Target, a bacterial HTH arsR-type domain-containing protein (possibly one domain of it): MEHGQAVWLPGDETRRWELHAKFFDGLANPTRLKIIEFLLERGEMNVSQITEAVGMSQSQVSNQLACLKWCGYVTSRSEGKFVYYRVTDPRIREIIRLARAVVADNAEHVRSCTRMGQG

Starting design, a 92-residue minibinder: LDVADLTDDELAILILREAAKGRSFFHYLNYMSDIVFEVVDATGGDDDDYAALYERLFDRLAPAFRYFFFDSDFDGDDDDTVDRLIRILRRR

Folding the sequences together gives this model.
């Protein structure tokens, strides 16, 4: 993919690690993961549908959607007064699938990780 | 001041001035949520009216917030800086 390679300069290894860490930090929130997984499972959803599925307040869901949109994980469109959200990049589905598989195979270790310094 | 009578531009400027005080992205989002709720409640709107107004204001404010949150030299109390951000906002 042309854009992914064009921005990476030789010798900028520390910046690459930081950028990758920011990517995973964007997903490192239970509410944001829940929203993403519903959007991947059900496709495009408006805010009321997301709020009902997640079981949180309208303002909390709207704030998390703003964070996801700011970081590029979701995009939105308006249809009448309804705002619909979808996952921007279909490769997020595979990242989530692989993460779930790793966690499923290593649940005890992952659970213990929070005792060692909070990931 | 009755926020229900304000235009989107006036609401965006109000939110920008408050966000500059906190310098936190979450502080900005929480304040915007409060303003949007107040406007929607005062006009008898529902959850979908909330989402629509929130989205319009977020998209309008995004250019100013990119400038604001990526400028490590920004001082929230600097009136000249806030006025510059308002001018960026009004180019829309």
């Amino acid at each position: 993919m042309e854009h992914g390679q064009a921005v990476w300069l030789p010798g900028d290894e520390t910046r690459r690690w930081e950028l990758h860490a920011k990517f995973f930090d964007g997903l490192a929130n239970p509410t944001r993961l829940k929203i993403i997984e519903f959007l991947l499972e059900r496709g495009e959803m408006n805010v009321s549908q997301i709020t009902e599925a997640v079981g949180m307040s309208q303002s909390q869901v709207s704030n998390q959607l703003a964070c996801l949109k700011w970081c590029g994980y979701v995009t939105s469109r308006s249809e009448g007064k309804f705002v619909y959200y979808r996952v921007t990049d279909p490769r997020i589905r595979e990242i989530i699938r692989l993460a779930r598989a790793v966690v499923a195979d290593n649940a005890e270790h992952v659970r213990s990780c929070t005792r060692m310094g909070q990931g | 001041l009755d926020v229900a009578d304000l235009t989107d531009d006036e609401l965006a400027i109000l939110i920008l001035r408050e966000a500059a005080k906190g310098r936190s992205f979450f502080h900005y989002l929480n304040y915007m949520s409060d303003i949007v709720f107040e406007v929607v409640d005062a006009t008898g709107g529902d959850d979908d009216d909330y989402a629509a107004l929130y989205e319009r204001l977020f998209d309008r404010l995004a250019p100013a917030f990119r400038y604001f949150f990526f400028d490590s030299d920004f001082d929230g109390d600097d009136d000249d800086t806030v006025d510059r951000l308002i001018r960026i906002l009004r180019r829309r």

The site spanned a helical face of the target, running from Q58 to W70, the nearby V47 and S48, and strands and a loop carrying S76, K81, F82, V83 and Y85. The binder covered it mainly with its second and third helices. All structures and outcomes described here were computed, and no design was made or measured. Every replacement was in the binder, and each variant was compared with the baseline, the best design up to that point.

The first variant changed A to L at position 52, in helix 3, where the alanine only grazed target K81 and V83. Predicted affinity rose, and L52 entered the baseline. The leucine made light contact with target S78 and G80 as well as K81 and V83. Elsewhere, binder F58 gained contact with target K69, and binder R66 formed a hydrogen bond to the backbone of target W70. The longer nonpolar side chain probably filled spare room beside the target's loop and may have settled the whole helix.

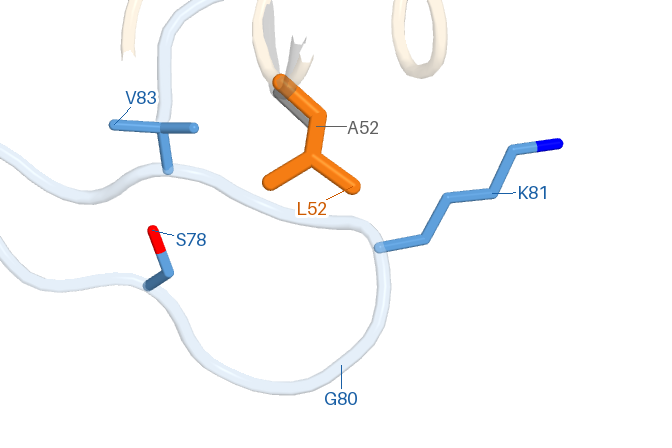
A to L at position 52 beside target S78, G80, K81 and V83, with the old side chain gray, the new one orange and target residues blue. The close-ups each come from a single predicted structure, whose polar contacts are dashed; the text goes by what most predictions agree on, which may be fewer bonds.

The second variant combined L to P at position 29 with E to L at position 55. L29, in helix 2, lay against target N63 and A66. E55, in helix 3, formed a salt bridge with target K69, hydrogen-bonded to S76 and Y85, and touched V83. The pair was strongly disfavored by the calculation, which produced no reliable model of the complex. Proline tends to break a helix, and leucine cannot make glutamate's polar bonds, so either could have been responsible.

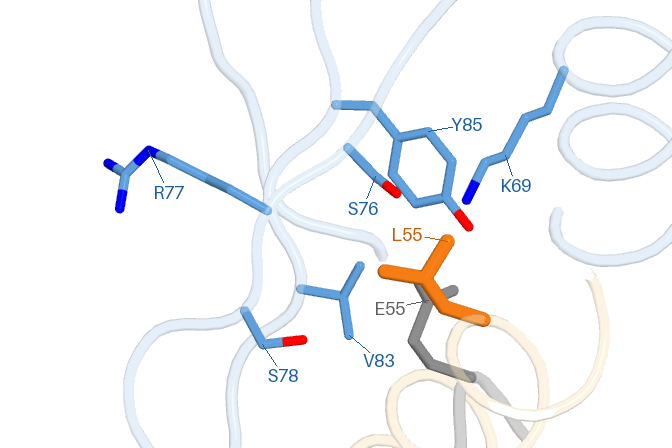
E to L at position 55, with target K69, S76, V83, Y85 and neighboring residues.

Next came F to L at position 26, L to V at position 52, Y to Q at position 54 and F to L at position 65. F26 rested on target C67 and F65 on target W70, while L52 brushed the loop around target K81. Y54 lay over target S62 and A66 and hydrogen-bonded to N63. Predicted affinity fell sharply, and the binder could not be placed with confidence. Every new side chain was smaller, suggesting a loss of nonpolar surface, though no single replacement could be blamed.

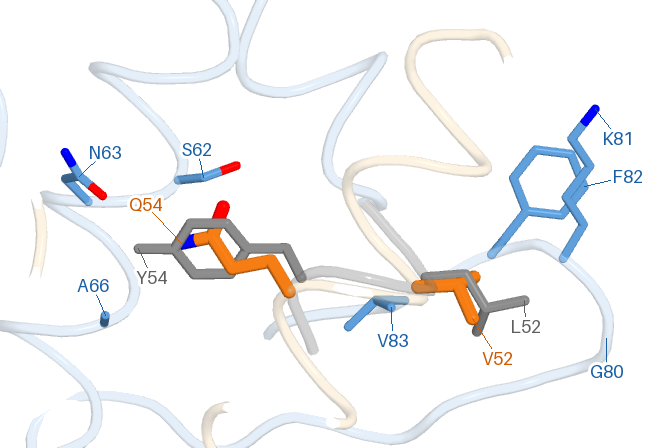
Y to Q at position 54 and L to V at position 52, with target S62, N63, A66 and G80 to V83.

Another variant changed Y to I at position 54 and A to Y at position 62. Y54 contacted target S62, N63 and A66, whereas binder A62, further along helix 3, just reached target W70. The combination was predicted to be severely damaging, and its binding geometry was unresolved. Isoleucine lacks the ring and hydroxyl of tyrosine, and a bulky residue at position 62 may have crowded the target's tryptophan.

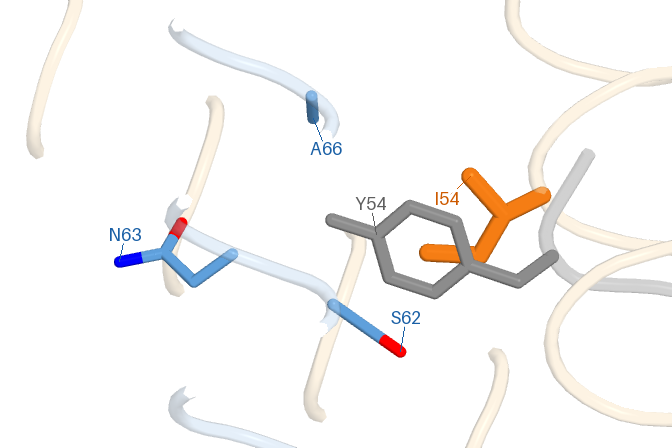
Y to I at position 54, with target S62, N63 and A66.

D to E at position 46 was then paired with L to K at position 52. D46, in the loop before helix 3, formed a salt bridge with target K81, which L52 also touched lightly. Predicted affinity was much lower, with no dependable arrangement of the two chains. A lysine at position 52 would bring a positive charge near target K81, a plausible source of repulsion, but the longer acid at position 46 may also have mattered.

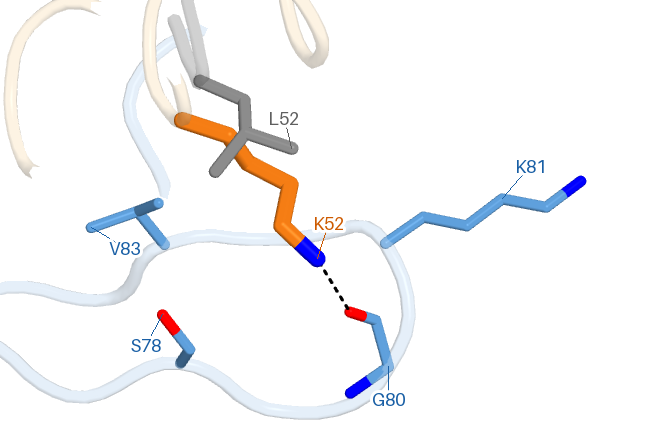
L to K at position 52, with target S78, G80, K81 and V83.

The sixth variant carried F to P at position 25 and L to Y at position 52. F25, early in helix 2, sat against target C67 and W70, and L52 skirted target S78, G80, K81 and V83. These replacements were predicted to destabilize the complex greatly, and no trustworthy placement emerged. Proline removed an aromatic contact and may have distorted the helix, while tyrosine may have been too large for the space by the target's loop.

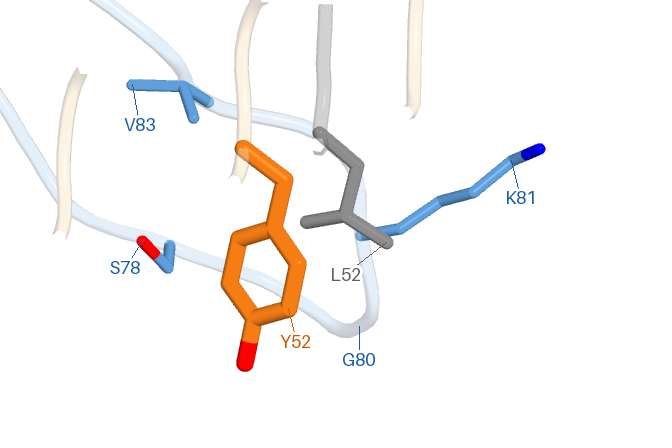
L to Y at position 52, with target S78, G80, K81 and V83.

The following variant made four replacements: T to S at position 7, G to S at position 22, Y to F at position 50 and E to D at position 55. T7 and G22 lay in loops without steady target contact. Y50, in helix 3, leaned on target Q58 and S59, and E55 engaged target K69, S76, V83 and Y85. The calculation favored this set, and all four were carried forward. F50 and D55 kept their predecessors' contacts, and binder L52 sat more firmly against target V83. The hydroxyl at position 50 thus appeared dispensable, and a shorter acid still reached its partners, but the gain could not be assigned to one replacement.

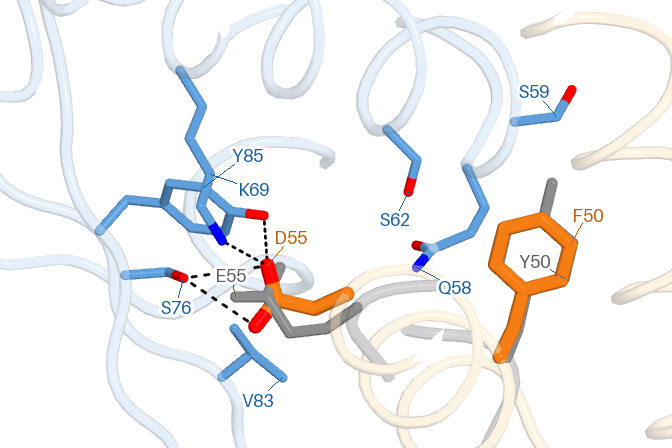
E to D at position 55 and Y to F at position 50, with target Q58, S59, S62, K69, S76, V83 and Y85.

D to E at position 48 was examined alone. D48, near the start of helix 3, hydrogen-bonded to target S48 and lay against target K81 and F82. The replacement was predicted to be tolerated, with essentially no change in affinity, and the baseline kept D48. Glutamate made the same contacts, although the hydrogen bond from binder S33 to target N63 was lost. This position seemed to accept an acid of either length.

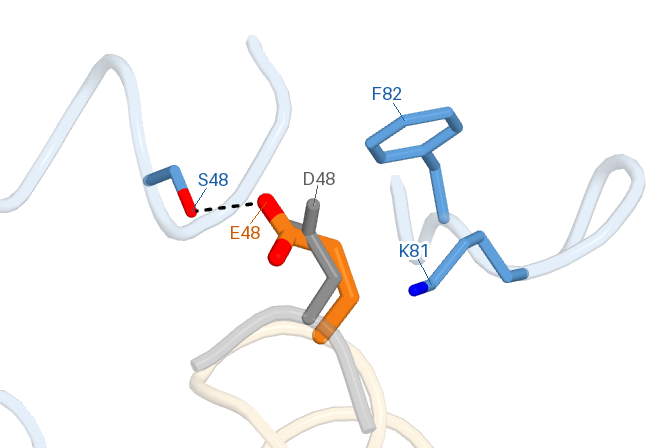
D to E at position 48, with target S48, K81 and F82.

The ninth variant changed R to L at position 66, late in helix 3, where the arginine lay along target W70 and hydrogen-bonded to its backbone. Predicted affinity fell. Leucine still touched the tryptophan but could not make the hydrogen bond. Arginine probably suited this spot because it offers both a long aliphatic stem and a hydrogen-bond donor at its tip.

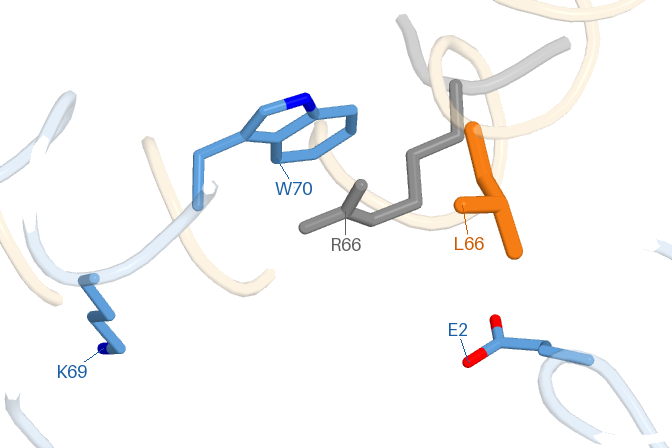
R to L at position 66, with target E2, K69 and W70.

A broader variant introduced N to D at position 30, L to P at position 52, F to E at position 58 and R to H at position 66. N30, in helix 2, hydrogen-bonded to target N63, and L52 contacted target V83. F58 nestled among target A66, K69 and W70, and R66 also engaged W70. The calculation heavily disfavored the set and left the binder's position uncertain. A proline within helix 3 and a charge in place of the F58 ring were both plausible causes, though neither was isolated.

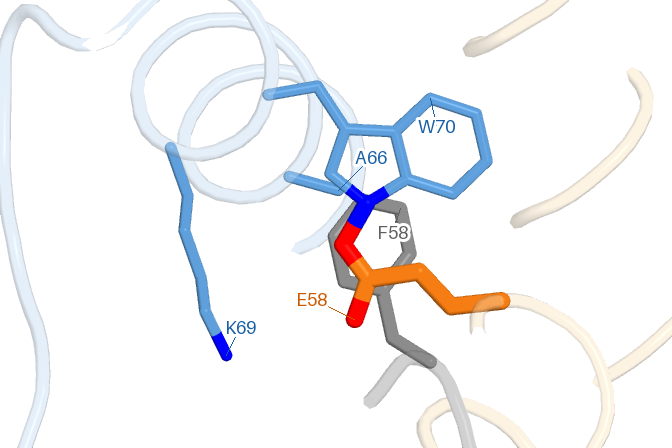
F to E at position 58, with target A66, K69 and W70.

The next set comprised L to Y at position 29, N to H at position 30, D to E at position 49 and F to K at position 58. L29 touched target N63 and A66, N30 hydrogen-bonded to target N63, D49 lay at the edge of target K81, and F58 contacted target A66, K69 and W70. Predicted affinity dropped steeply, and no credible complex was obtained. Larger residues may have crowded target N63, and lysine at position 58 would replace a nonpolar ring with a like charge beside target K69.

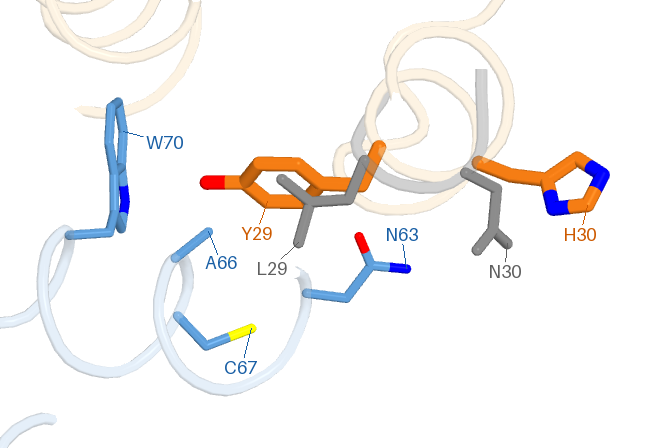
L to Y at position 29 and N to H at position 30, overlaid on the earlier design's pose, with target N63, A66, C67 and W70.

The twelfth variant paired D to N at position 47 with Y to K at position 54. D47, at the start of helix 3, touched target Q58 and made a backbone hydrogen bond with it. Y54 covered target S62 and A66 while bonding to N63. The pair was predicted to be highly damaging. N47 kept its contacts and added a hydrogen bond to target Q58, and K54 hydrogen-bonded to target S62 and N63. However, the ring's packing was gone, and binder F50 lost contact with target Q58 and S59. New hydrogen bonds apparently did not make up for lost packing, although the removed charge at position 47 may have contributed.

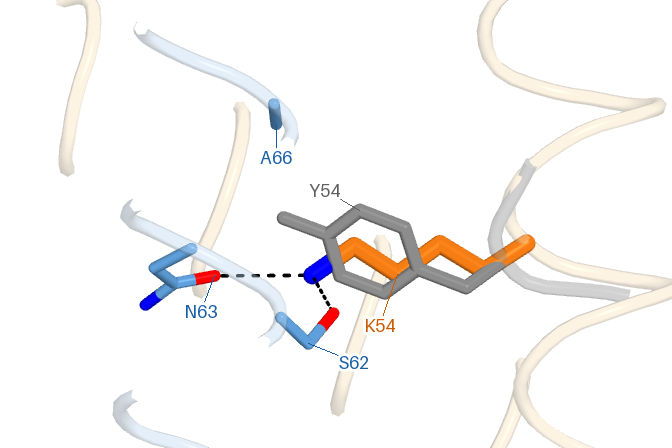
Y to K at position 54, with target S62, N63 and A66.

A to V at position 20 was then combined with S to D at position 24. A20, in helix 1, and S24, in the loop before helix 2, made no steady contact with the target. The pair was predicted to be advantageous, and both joined the baseline. Neither new residue held a target contact, so the contacts did not explain the gain. An effect on the binder's own fold or charge was possible.

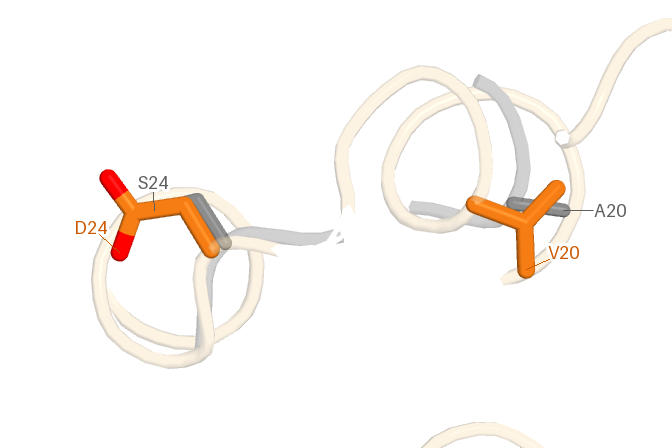
A to V at position 20 and S to D at position 24, with no target residue near enough to be drawn.

F to L at position 25 was tested on its own, at the ring that met target C67 and W70. Predicted affinity was far lower. Leucine kept no steady target contact, binder F26 lost target C67, and binder R66 lost its hydrogen bond to the backbone of target W70. The phenylalanine probably supported this end of the interface in a way the smaller side chain could not fully match.

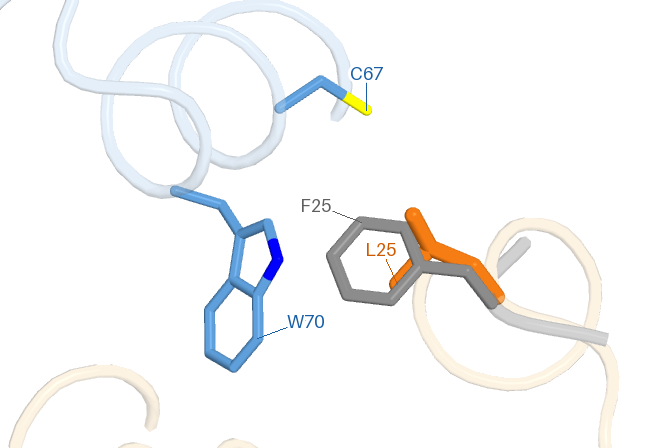
F to L at position 25, with target C67 and W70.

Another single replacement was D to R at position 59, in helix 3, where the aspartate formed a salt bridge with target K69. It was predicted to destabilize the complex markedly. Arginine hydrogen-bonded to the side chain and backbone of target S76, but it placed a positive charge close to K69, and binder D55 lost its hydrogen bond to target Y85. Exchanging attraction for repulsion likely outweighed the new bonds.

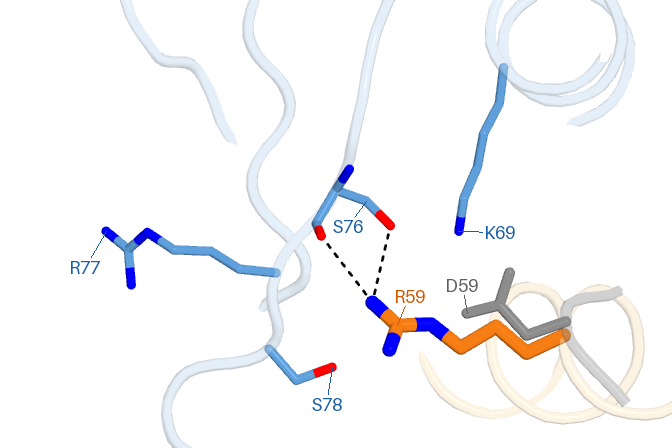
D to R at position 59, with target K69, S76, R77 and S78.

The sixteenth variant combined F to L at position 25 with F to M at position 26. Both rings contacted target C67, and F25 also met target W70. The calculation disfavored the pair, though less severely than the leucine alone. L25 now touched target W70 but not C67, M26 only brushed target N63 and C67, and binder L29 lost contact with target N63. Flexible methionine may have let the leucine reach the tryptophan, but the two did not make up for the aromatic pair.

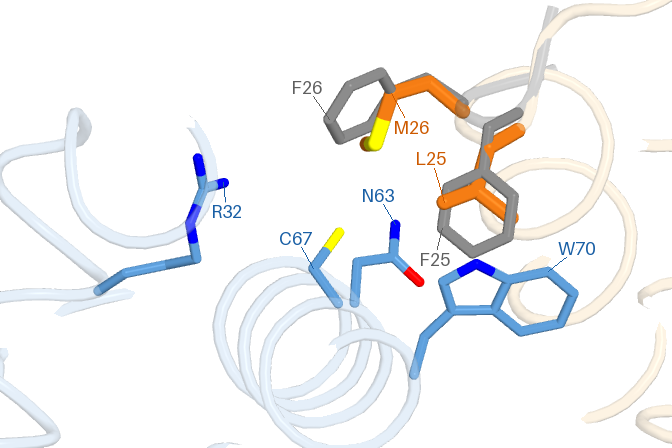
F to L at position 25 and F to M at position 26, with target R32, N63, C67 and W70.

The best design overall was the thirteenth variant, which differed from the start at S7, V20, S22, D24, F50, L52 and D55. Its predicted affinity was far higher than that of the starting design, and its interface was modelled with confidence.

Final design: LDVADLSDDELAILILREAVKSRDFFHYLNYMSDIVFEVVDATGGDDDDFALLYDRLFDRLAPAFRYFFFDSDFDGDDDDTVDRLIRILRRR

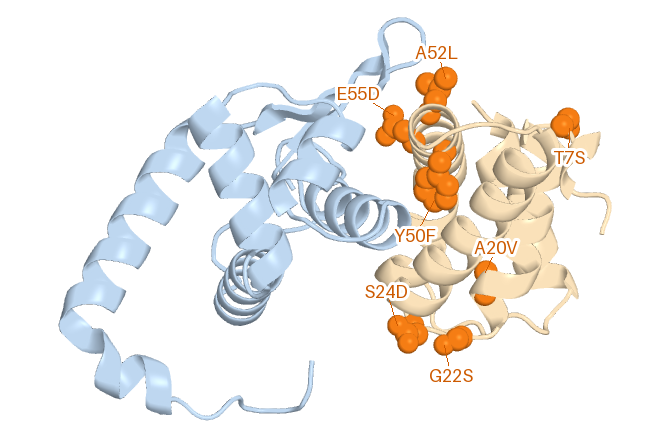
The whole final complex, with the target pale blue, the binder pale orange and side chains that differ from the start as orange spheres.

Against this target, the predictions favored aromatic and nonpolar cover of the helical face, flanked by acids near the lysines. Single replacements gave the clearest support to phenylalanine at binder position 25 against target C67 and W70, arginine at position 66 along target W70, an acid at position 59 opposite target K69, and leucine rather than alanine at position 52 beside target K81 and V83. Either acid served at position 48. The best model also relied on binder F26, L29, F50, Y54, F58 and F65 for packing, N30 and S33 for hydrogen bonds to target N63, D55 for target K69, S76 and Y85, and D46 and D49 for target K81, although none of these was varied alone. The calculation disfavored shrinking F25 and placing a positive charge beside target K69. With less certainty, because the replacements came in groups, it also disfavored prolines in the contact helices, lysine near target K81, and loss of the rings at binder positions 54 and 58.